# Reading an antibody interface with a TrmB-domain protein

The starting design is an antibody Fv modelled against helices and adjoining loops of its target, a transcription regulator TrmB N-terminal domain-containing protein.

Target: MSFHPAIGGYLMDITPTQKAILVDLLLHNDDKAGNIARRTGRHRNSVSRSFQDLLDAGFVQEKGGGVYRLTDRGRESAIGLVKPQIDVYEA

Starting design: VH: EVQLVQSGAEVKKPGSSVKVSCKASGYTFTDYYISWVRQAPGQGLEWMGEIETDTGLTYYAQKFQGRVTITADESTSTAYMELSSLRSEDTAVYYCARAFSTDPPGLKYWGQGTLVTVSS VL: NFMLTQPHSVSESPGKTVTISCTRSSGSIRGQHVQWYQQRPGSAPTTVIYRDNERPSGVPDRFSGSIDSSSNSASLTISGLKTEDEADYYCQSFDDSVDAEVFGGGTKLTVL

Predicted structure:
Amino acid sequence: MSFHPAIGGYLMDITPTQKAILVDLLLHNDDKAGNIARRTGRHRNSVSRSFQDLLDAGFVQEKGGGVYRLTDRGRESAIGLVKPQIDVYEA
Amino acid sequence: EVQLVQSGAEVKKPGSSVKVSCKASGYTFTDYYISWVRQAPGQGLEWMGEIETDTGLTYYAQKFQGRVTITADESTSTAYMELSSLRSEDTAVYYCARAFSTDPPGLKYWGQGTLVTVSS
Amino acid sequence: NFMLTQPHSVSESPGKTVTISCTRSSGSIRGQHVQWYQQRPGSAPTTVIYRDNERPSGVPDRFSGSIDSSSNSASLTISGLKTEDEADYYCQSFDDSVDAEVFGGGTKLTVL
């Protein structure tokens, strides 16, 4: 099975908050929702719906004490969100 | 078992301050926020503010900004709410409450409440 | 800032079903999760619904929550009403423009 990294992320219409959560977990590793919210300029209660949607979709999982991690699926999606465009001109 | 035990009822004069304590047990204190909610006699619930017990960061309802101070002492697993410049309309039952296990919005465990009466 | 508006009171007979509405005045009801609390006279509130429609352990399945985007409202539905359900009910959500919790004004449920 082949995935294009930008499309194989499984979240075709992600919200800015969902993108922020996935990218933060990729770059800063497992963390509490509150820390993720603060790094992305958000209150922890404002991100609760997005964490629930990501949990339900299988992109994140909770590891206890309010700490979240990316699943394999979530990691693939996050990598696709940060990769540079492949259309960069080569000299 | 999770418990939130608050300090006892207080009678205060207008212009003074009150500090209500909320001692938590049965869980890791720094894993959860503590919120403060009050209820005047015959009235509804009114959110006052909250504290992130791990960082000490606080959020206050605009109505109480400048009069309320919420603190937490990790060593005793106790949160405090102090309300200054008391008026008769501050007469209420004051509750502390703790969030659900995965830190979602909403309050799962509530203290027993502390009646604060402000009268001249 | 938004308000959550609830009916002041509702009543219904034992065994019947009641629905308590919670209408958000501005912004979408779906923007933030809605919780519901039950408060019996003389007692602290207890949670009957969180995250729109989830029940804490120990809350019977005759309590349910729902969201209606078209009316911009949340609803608490209690089926098979019992006399012990007589209480005040509050909805609650979060206002991310001011980082504050918002409670509805409360609904007194009378079970006749």

All structures and binding outcomes here are computed, not measured. Numbering is sequential along each chain, and residues not labelled heavy or light belong to the target.

Heavy Glu52 forms salt bridges with Arg38 and Arg44, and heavy Tyr33 lies against Arg44. Light Phe94 covers His43, Asn45 and Ser46, while light His33 rests on Arg49 and Gln52. Each mutant is built from and compared with the reference, the best design so far.

## Heavy Asp54→Ile/Asp103→Asn

Q: Does this pair cost us any binding?

A: No, predicted binding holds, and the reference stays. Heavy Ile54 only grazes Arg38. Heavy Asn103 trades a faint Arg44 contact for hydrogen bonds to Ser48 and Tyr68, without net benefit.

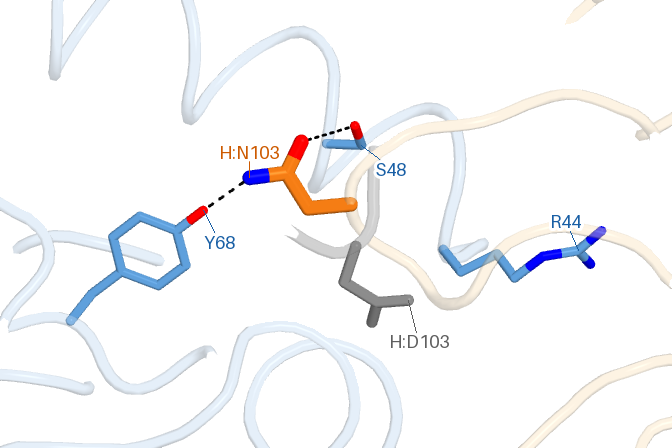
Heavy Asp103→Asn (old side chain gray, new orange) with target Arg44, Ser48 and Tyr68 (blue). Each close-up shows one of several predicted models, with close polar atoms joined by dashes; a bond that most other predictions lack is treated as absent in the text.

## Light Phe94→Val

Q: Is binding tighter, looser or the same?

A: Looser, by prediction. The mutant cannot be placed reliably, but valine is probably too small to replace the ring against His43, Asn45 and Ser46.

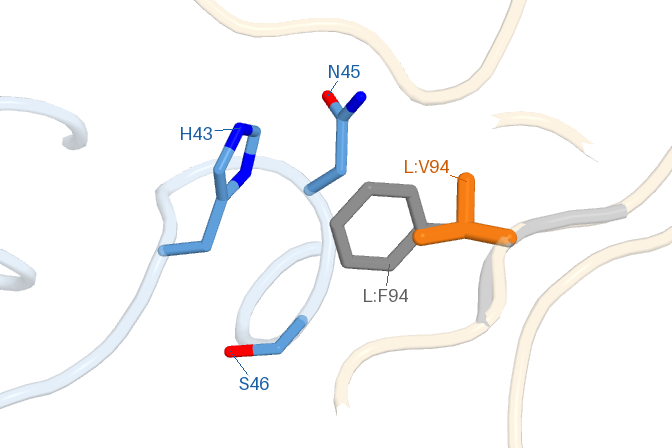
Light Phe94→Val, overlaid on the reference pose, with His43, Asn45 and Ser46.

## Heavy Pro104→Ile/light His33→Phe

Q: Is this mutant affinity-enhancing, affinity-reducing or neutral?

A: Affinity-enhancing in the model, so it becomes the reference. Light Phe33 keeps histidine's partners, Arg49 and Gln52, and its less polar ring may suit their methylene groups better. Heavy Ile104 loses proline's slight contact with Ser48, which now bonds to the heavy Asp103 backbone. Heavy Glu52 loses its Arg38 bridge. Either substitution could explain the gain.

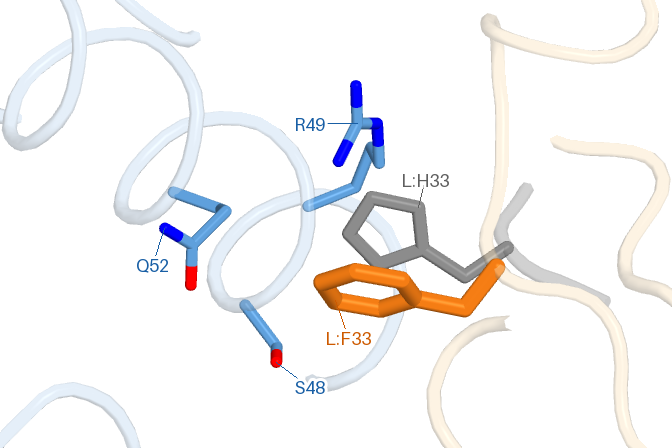
Light His33→Phe with Ser48, Arg49 and Gln52.

## Light Phe94→Val, alongside light Phe33

Q: What happens to binding in this background?

A: It likely goes down. Valine touches Asn45 and Ser46 but gives up His43, and the light Arg30 backbone releases Arg49. New heavy-chain contacts with Asn45 and Arg38 apparently cannot compensate.

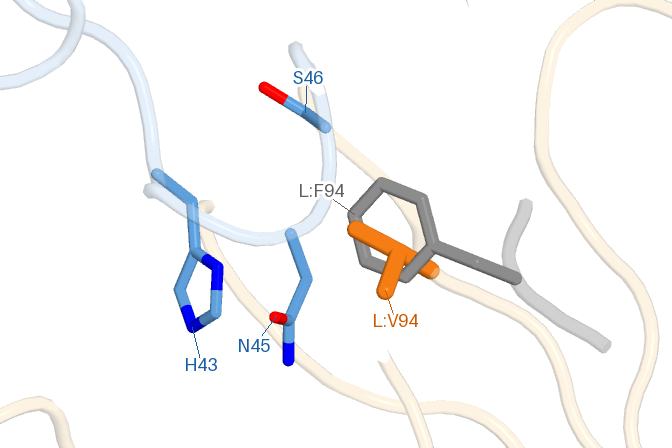
Light Phe94→Val with His43, Asn45 and Ser46.

## Light Phe33→Gln/Asp99→His

Q: Do these substitutions cost any binding?

A: Yes, the predicted loss is large. Light His99 meets His43 as aspartate does, while light Gln33 stays against Arg49 and hydrogen-bonds to Ser48 and Gln52. The missing ring is the likelier cause, since new hydrogen bonds may merely replace bonds to water.

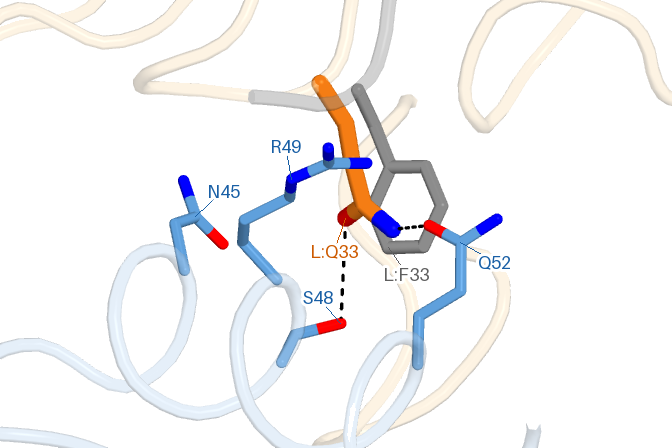
Light Phe33→Gln with Ser48, Arg49 and Gln52.

## Heavy Glu52→Asp

Q: What is the verdict: tighter, looser or the same?

A: Tighter, as computed, and the substitution carries forward. Glutamate only brushes Arg38 in the reference, whereas aspartate forms a salt bridge. The shorter side chain seems to position the same charge better.

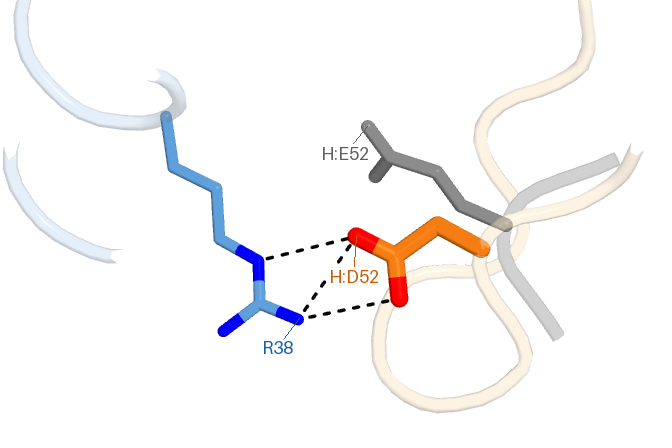
Heavy Glu52→Asp with Arg38.

## Heavy Asp103→Glu

Q: Does this enhance affinity, reduce it or neither?

A: Neither, the model suggests, so aspartate stays. Both acids contact Ala33, bond to the Gly34 backbone and reach Ser48 through their own backbone. The extra length seems tolerated, although light Arg30 loses its Arg49 bond.

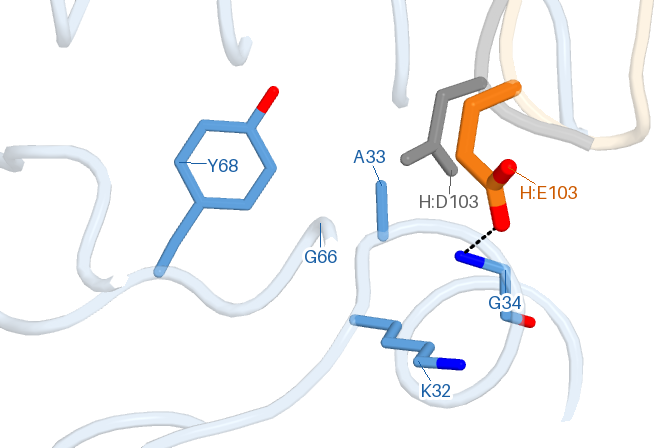
Heavy Asp103→Glu with Ala33, Gly34 and Tyr68.

## Light Asp99→Ala

Q: What happens to binding with alanine here?

A: It likely stays put, and the reference is unchanged. Contact with His43 fades, perhaps offset by new hydrogen bonds from light Gln32 and light Asp96 to Ser46.

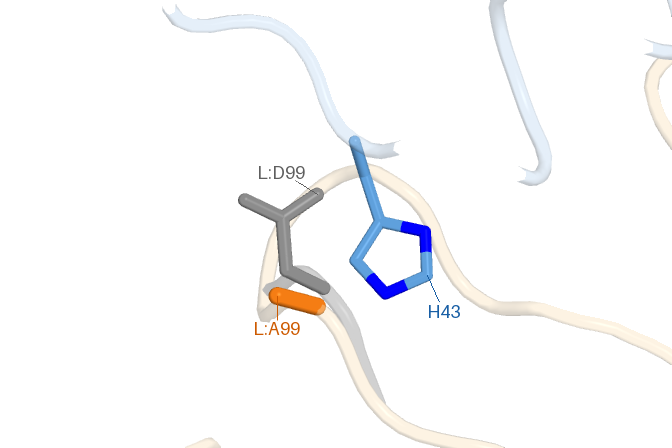
Light Asp99→Ala with His43.

## Light Phe33→Ala/Phe94→Trp

Q: Is there any binding cost to this pair?

A: Yes, predicted binding falls. Light Trp94 preserves contact with His43 and Asn45, but light Ala33 scarcely reaches Arg49 and leaves Gln52, which also loses its bond to light Arg51. That points toward alanine without clearing tryptophan.

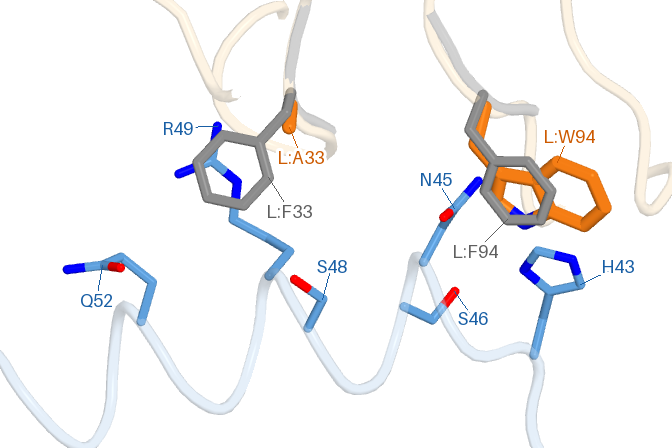
Light Phe33→Ala/Phe94→Trp with His43, Asn45, Arg49 and Gln52.

## Heavy Tyr33→Trp/Asp52→Trp

Q: Tighter, looser or unchanged?

A: Looser in the model. Heavy Trp33 lies against Arg44 as tyrosine does. Heavy Trp52 exchanges the Arg38 salt bridge for a glancing contact with Ala37, so the lost charge pairing is the probable cause.

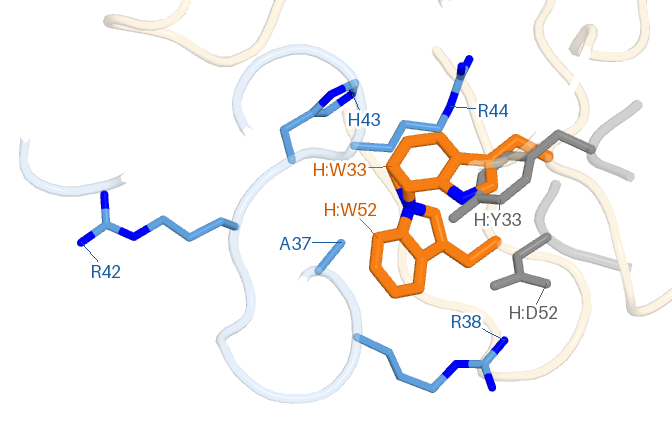
Heavy Tyr33→Trp/Asp52→Trp with Ala37, Arg38 and Arg44.

## Heavy Asp52→Tyr/light Gln32→Asn

Q: Would you class this as affinity-enhancing, affinity-reducing or neutral?

A: Strongly affinity-reducing, by prediction. Heavy Tyr52 leaves Arg38 to lean on and hydrogen-bond with Arg44. Light Asn32 only skims Arg49, where glutamine sits snugly. Both may contribute, and removing this heavy-chain acid again accompanies a loss.

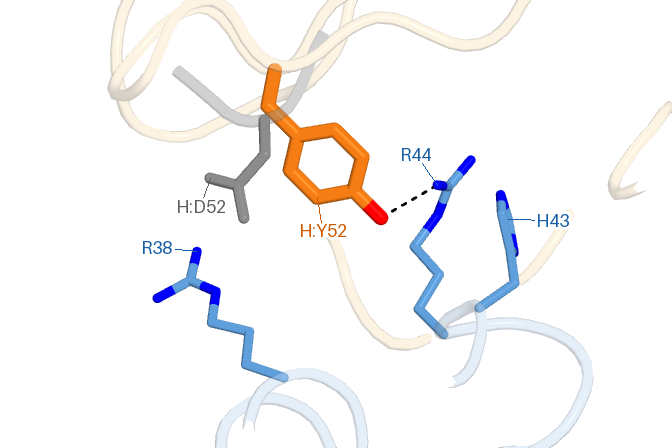
Heavy Asp52→Tyr with Arg38, His43 and Arg44.

## Heavy Asp54→Leu/light Gly31→Arg

Q: How does binding respond?

A: It likely goes up, giving a new reference. Heavy Leu54 replaces a salt bridge to Arg38 with packing, perhaps affordable because heavy Asp52 already pairs with that charge. Light Arg31, like glycine, hardly meets Arg49, while light Gln32 gains a bond to Ser46. Neither substitution can be credited alone.

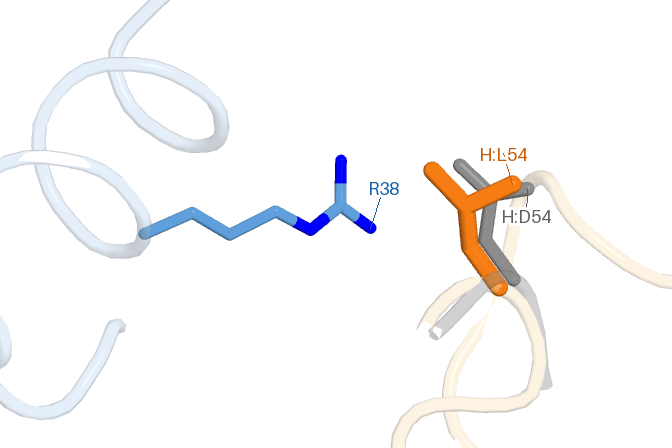
Heavy Asp54→Leu with Arg38.

## Heavy Thr55→Ser/light Glu101→Asp

Q: Does this mutant cost us anything?

A: No, computed binding holds, and the reference stands. Heavy Ser55 drops a marginal Arg38 contact, and light Asp101 loses glutamate's hydrogen bond to Asn45. Neither contact appears essential.

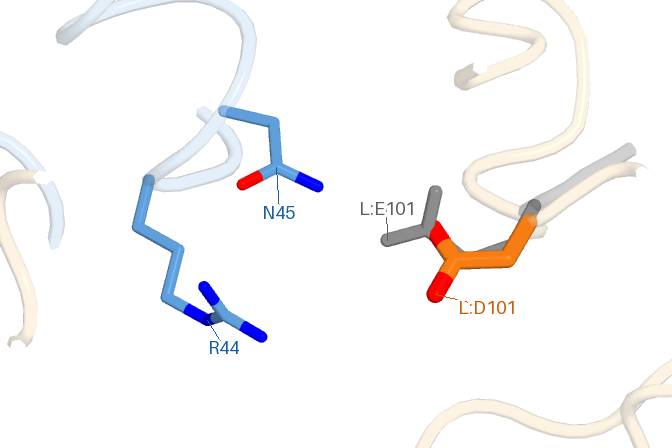
Light Glu101→Asp with Arg44 and Asn45.

## Heavy Tyr33→Trp/Thr102→Asp

Q: Your verdict: tighter, looser or the same?

A: Tighter, the model predicts, and both substitutions are kept. Where threonine only brushes Gly34 and Arg44, heavy Asp102 settles against Gly34 and forms a salt bridge with Arg38. Heavy Trp33 maintains packing with Arg44, which gains a bond to the heavy Ser101 backbone. The added acid plausibly helps, though its effect is not isolated.

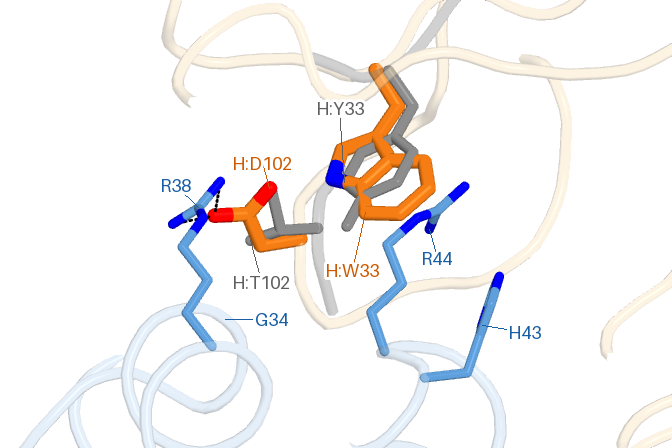
Heavy Tyr33→Trp/Thr102→Asp with Gly34, Arg38 and Arg44.

## Heavy Trp33→Lys/Glu50→Ser

Q: Is affinity enhanced, reduced or unaffected?

A: Predicted affinity is greatly reduced. Heavy Lys33 loses the ring's packing against Arg44, and heavy Ser50 loses both the His43 hydrogen bond and the Arg44 salt bridge. Other acids engage Arg44, but a more positive surface probably suits this basic patch poorly.

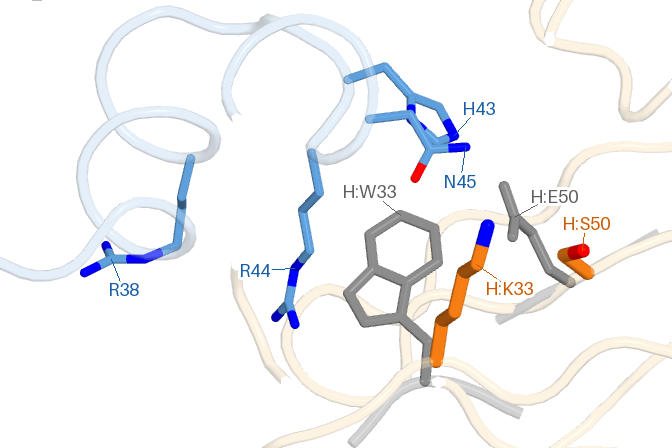
Heavy Trp33→Lys/Glu50→Ser with His43, Arg44 and Asn45.

## Light Arg31→Glu/Glu101→Tyr

Q: What becomes of binding here?

A: It likely goes down. Light Glu31 remains at the fringe of Arg49, while light Tyr101 keeps the Asn45 hydrogen bond and adds one to Arg44. These contacts do not explain the loss.

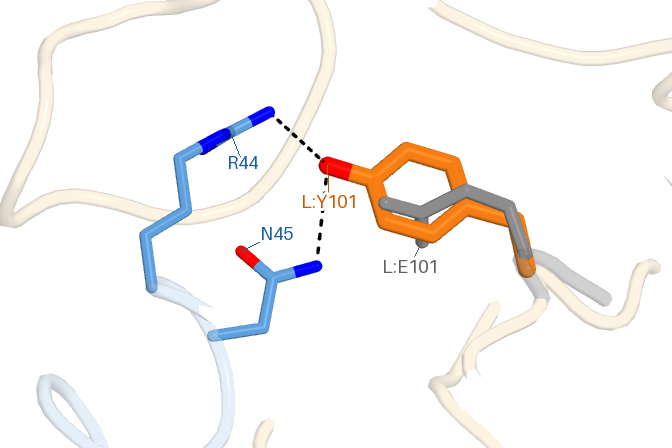
Light Glu101→Tyr with Arg44 and Asn45.

## What this target wants

The best design carries heavy Tyr33→Trp/Glu52→Asp/Asp54→Leu/Thr102→Asp/Pro104→Ile and light Gly31→Arg/His33→Phe. It is predicted to bind far better than the start, with a confidently modelled interface.

Final design: VH: EVQLVQSGAEVKKPGSSVKVSCKASGYTFTDYWISWVRQAPGQGLEWMGEIDTLTGLTYYAQKFQGRVTITADESTSTAYMELSSLRSEDTAVYYCARAFSDDIPGLKYWGQGTLVTVSS VL: NFMLTQPHSVSESPGKTVTISCTRSSGSIRRQFVQWYQQRPGSAPTTVIYRDNERPSGVPDRFSGSIDSSSNSASLTISGLKTEDEADYYCQSFDDSVDAEVFGGGTKLTVL

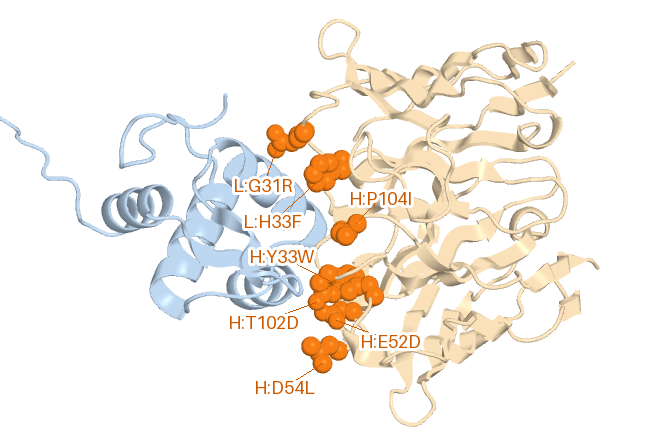
The final complex, with the target pale blue, the binder pale orange and side chains that differ from the start as orange spheres.

The predictions favor surrounding the target's arginines with both acids and nonpolar surface. Arg38 takes salt bridges from heavy Asp52 and heavy Asp102, with heavy Leu54 alongside. Arg44 takes an acid at heavy 50 and an aromatic ring at heavy 33. They also favor phenylalanine at light 33, against Arg49 and Gln52, and at light 94, against His43 and Asn45.

There is more freedom at heavy 103, which accepts either acid, and at light 99 and light 101, which tolerate alanine and aspartate respectively.

The predictions argue against replacing the interface rings with small or flexible polar side chains, putting an aromatic at heavy 52, or making the surface facing Arg44 more positive, though most of these warnings rest on paired substitutions. Extra hydrogen bonds alone are a poor guide to predicted affinity.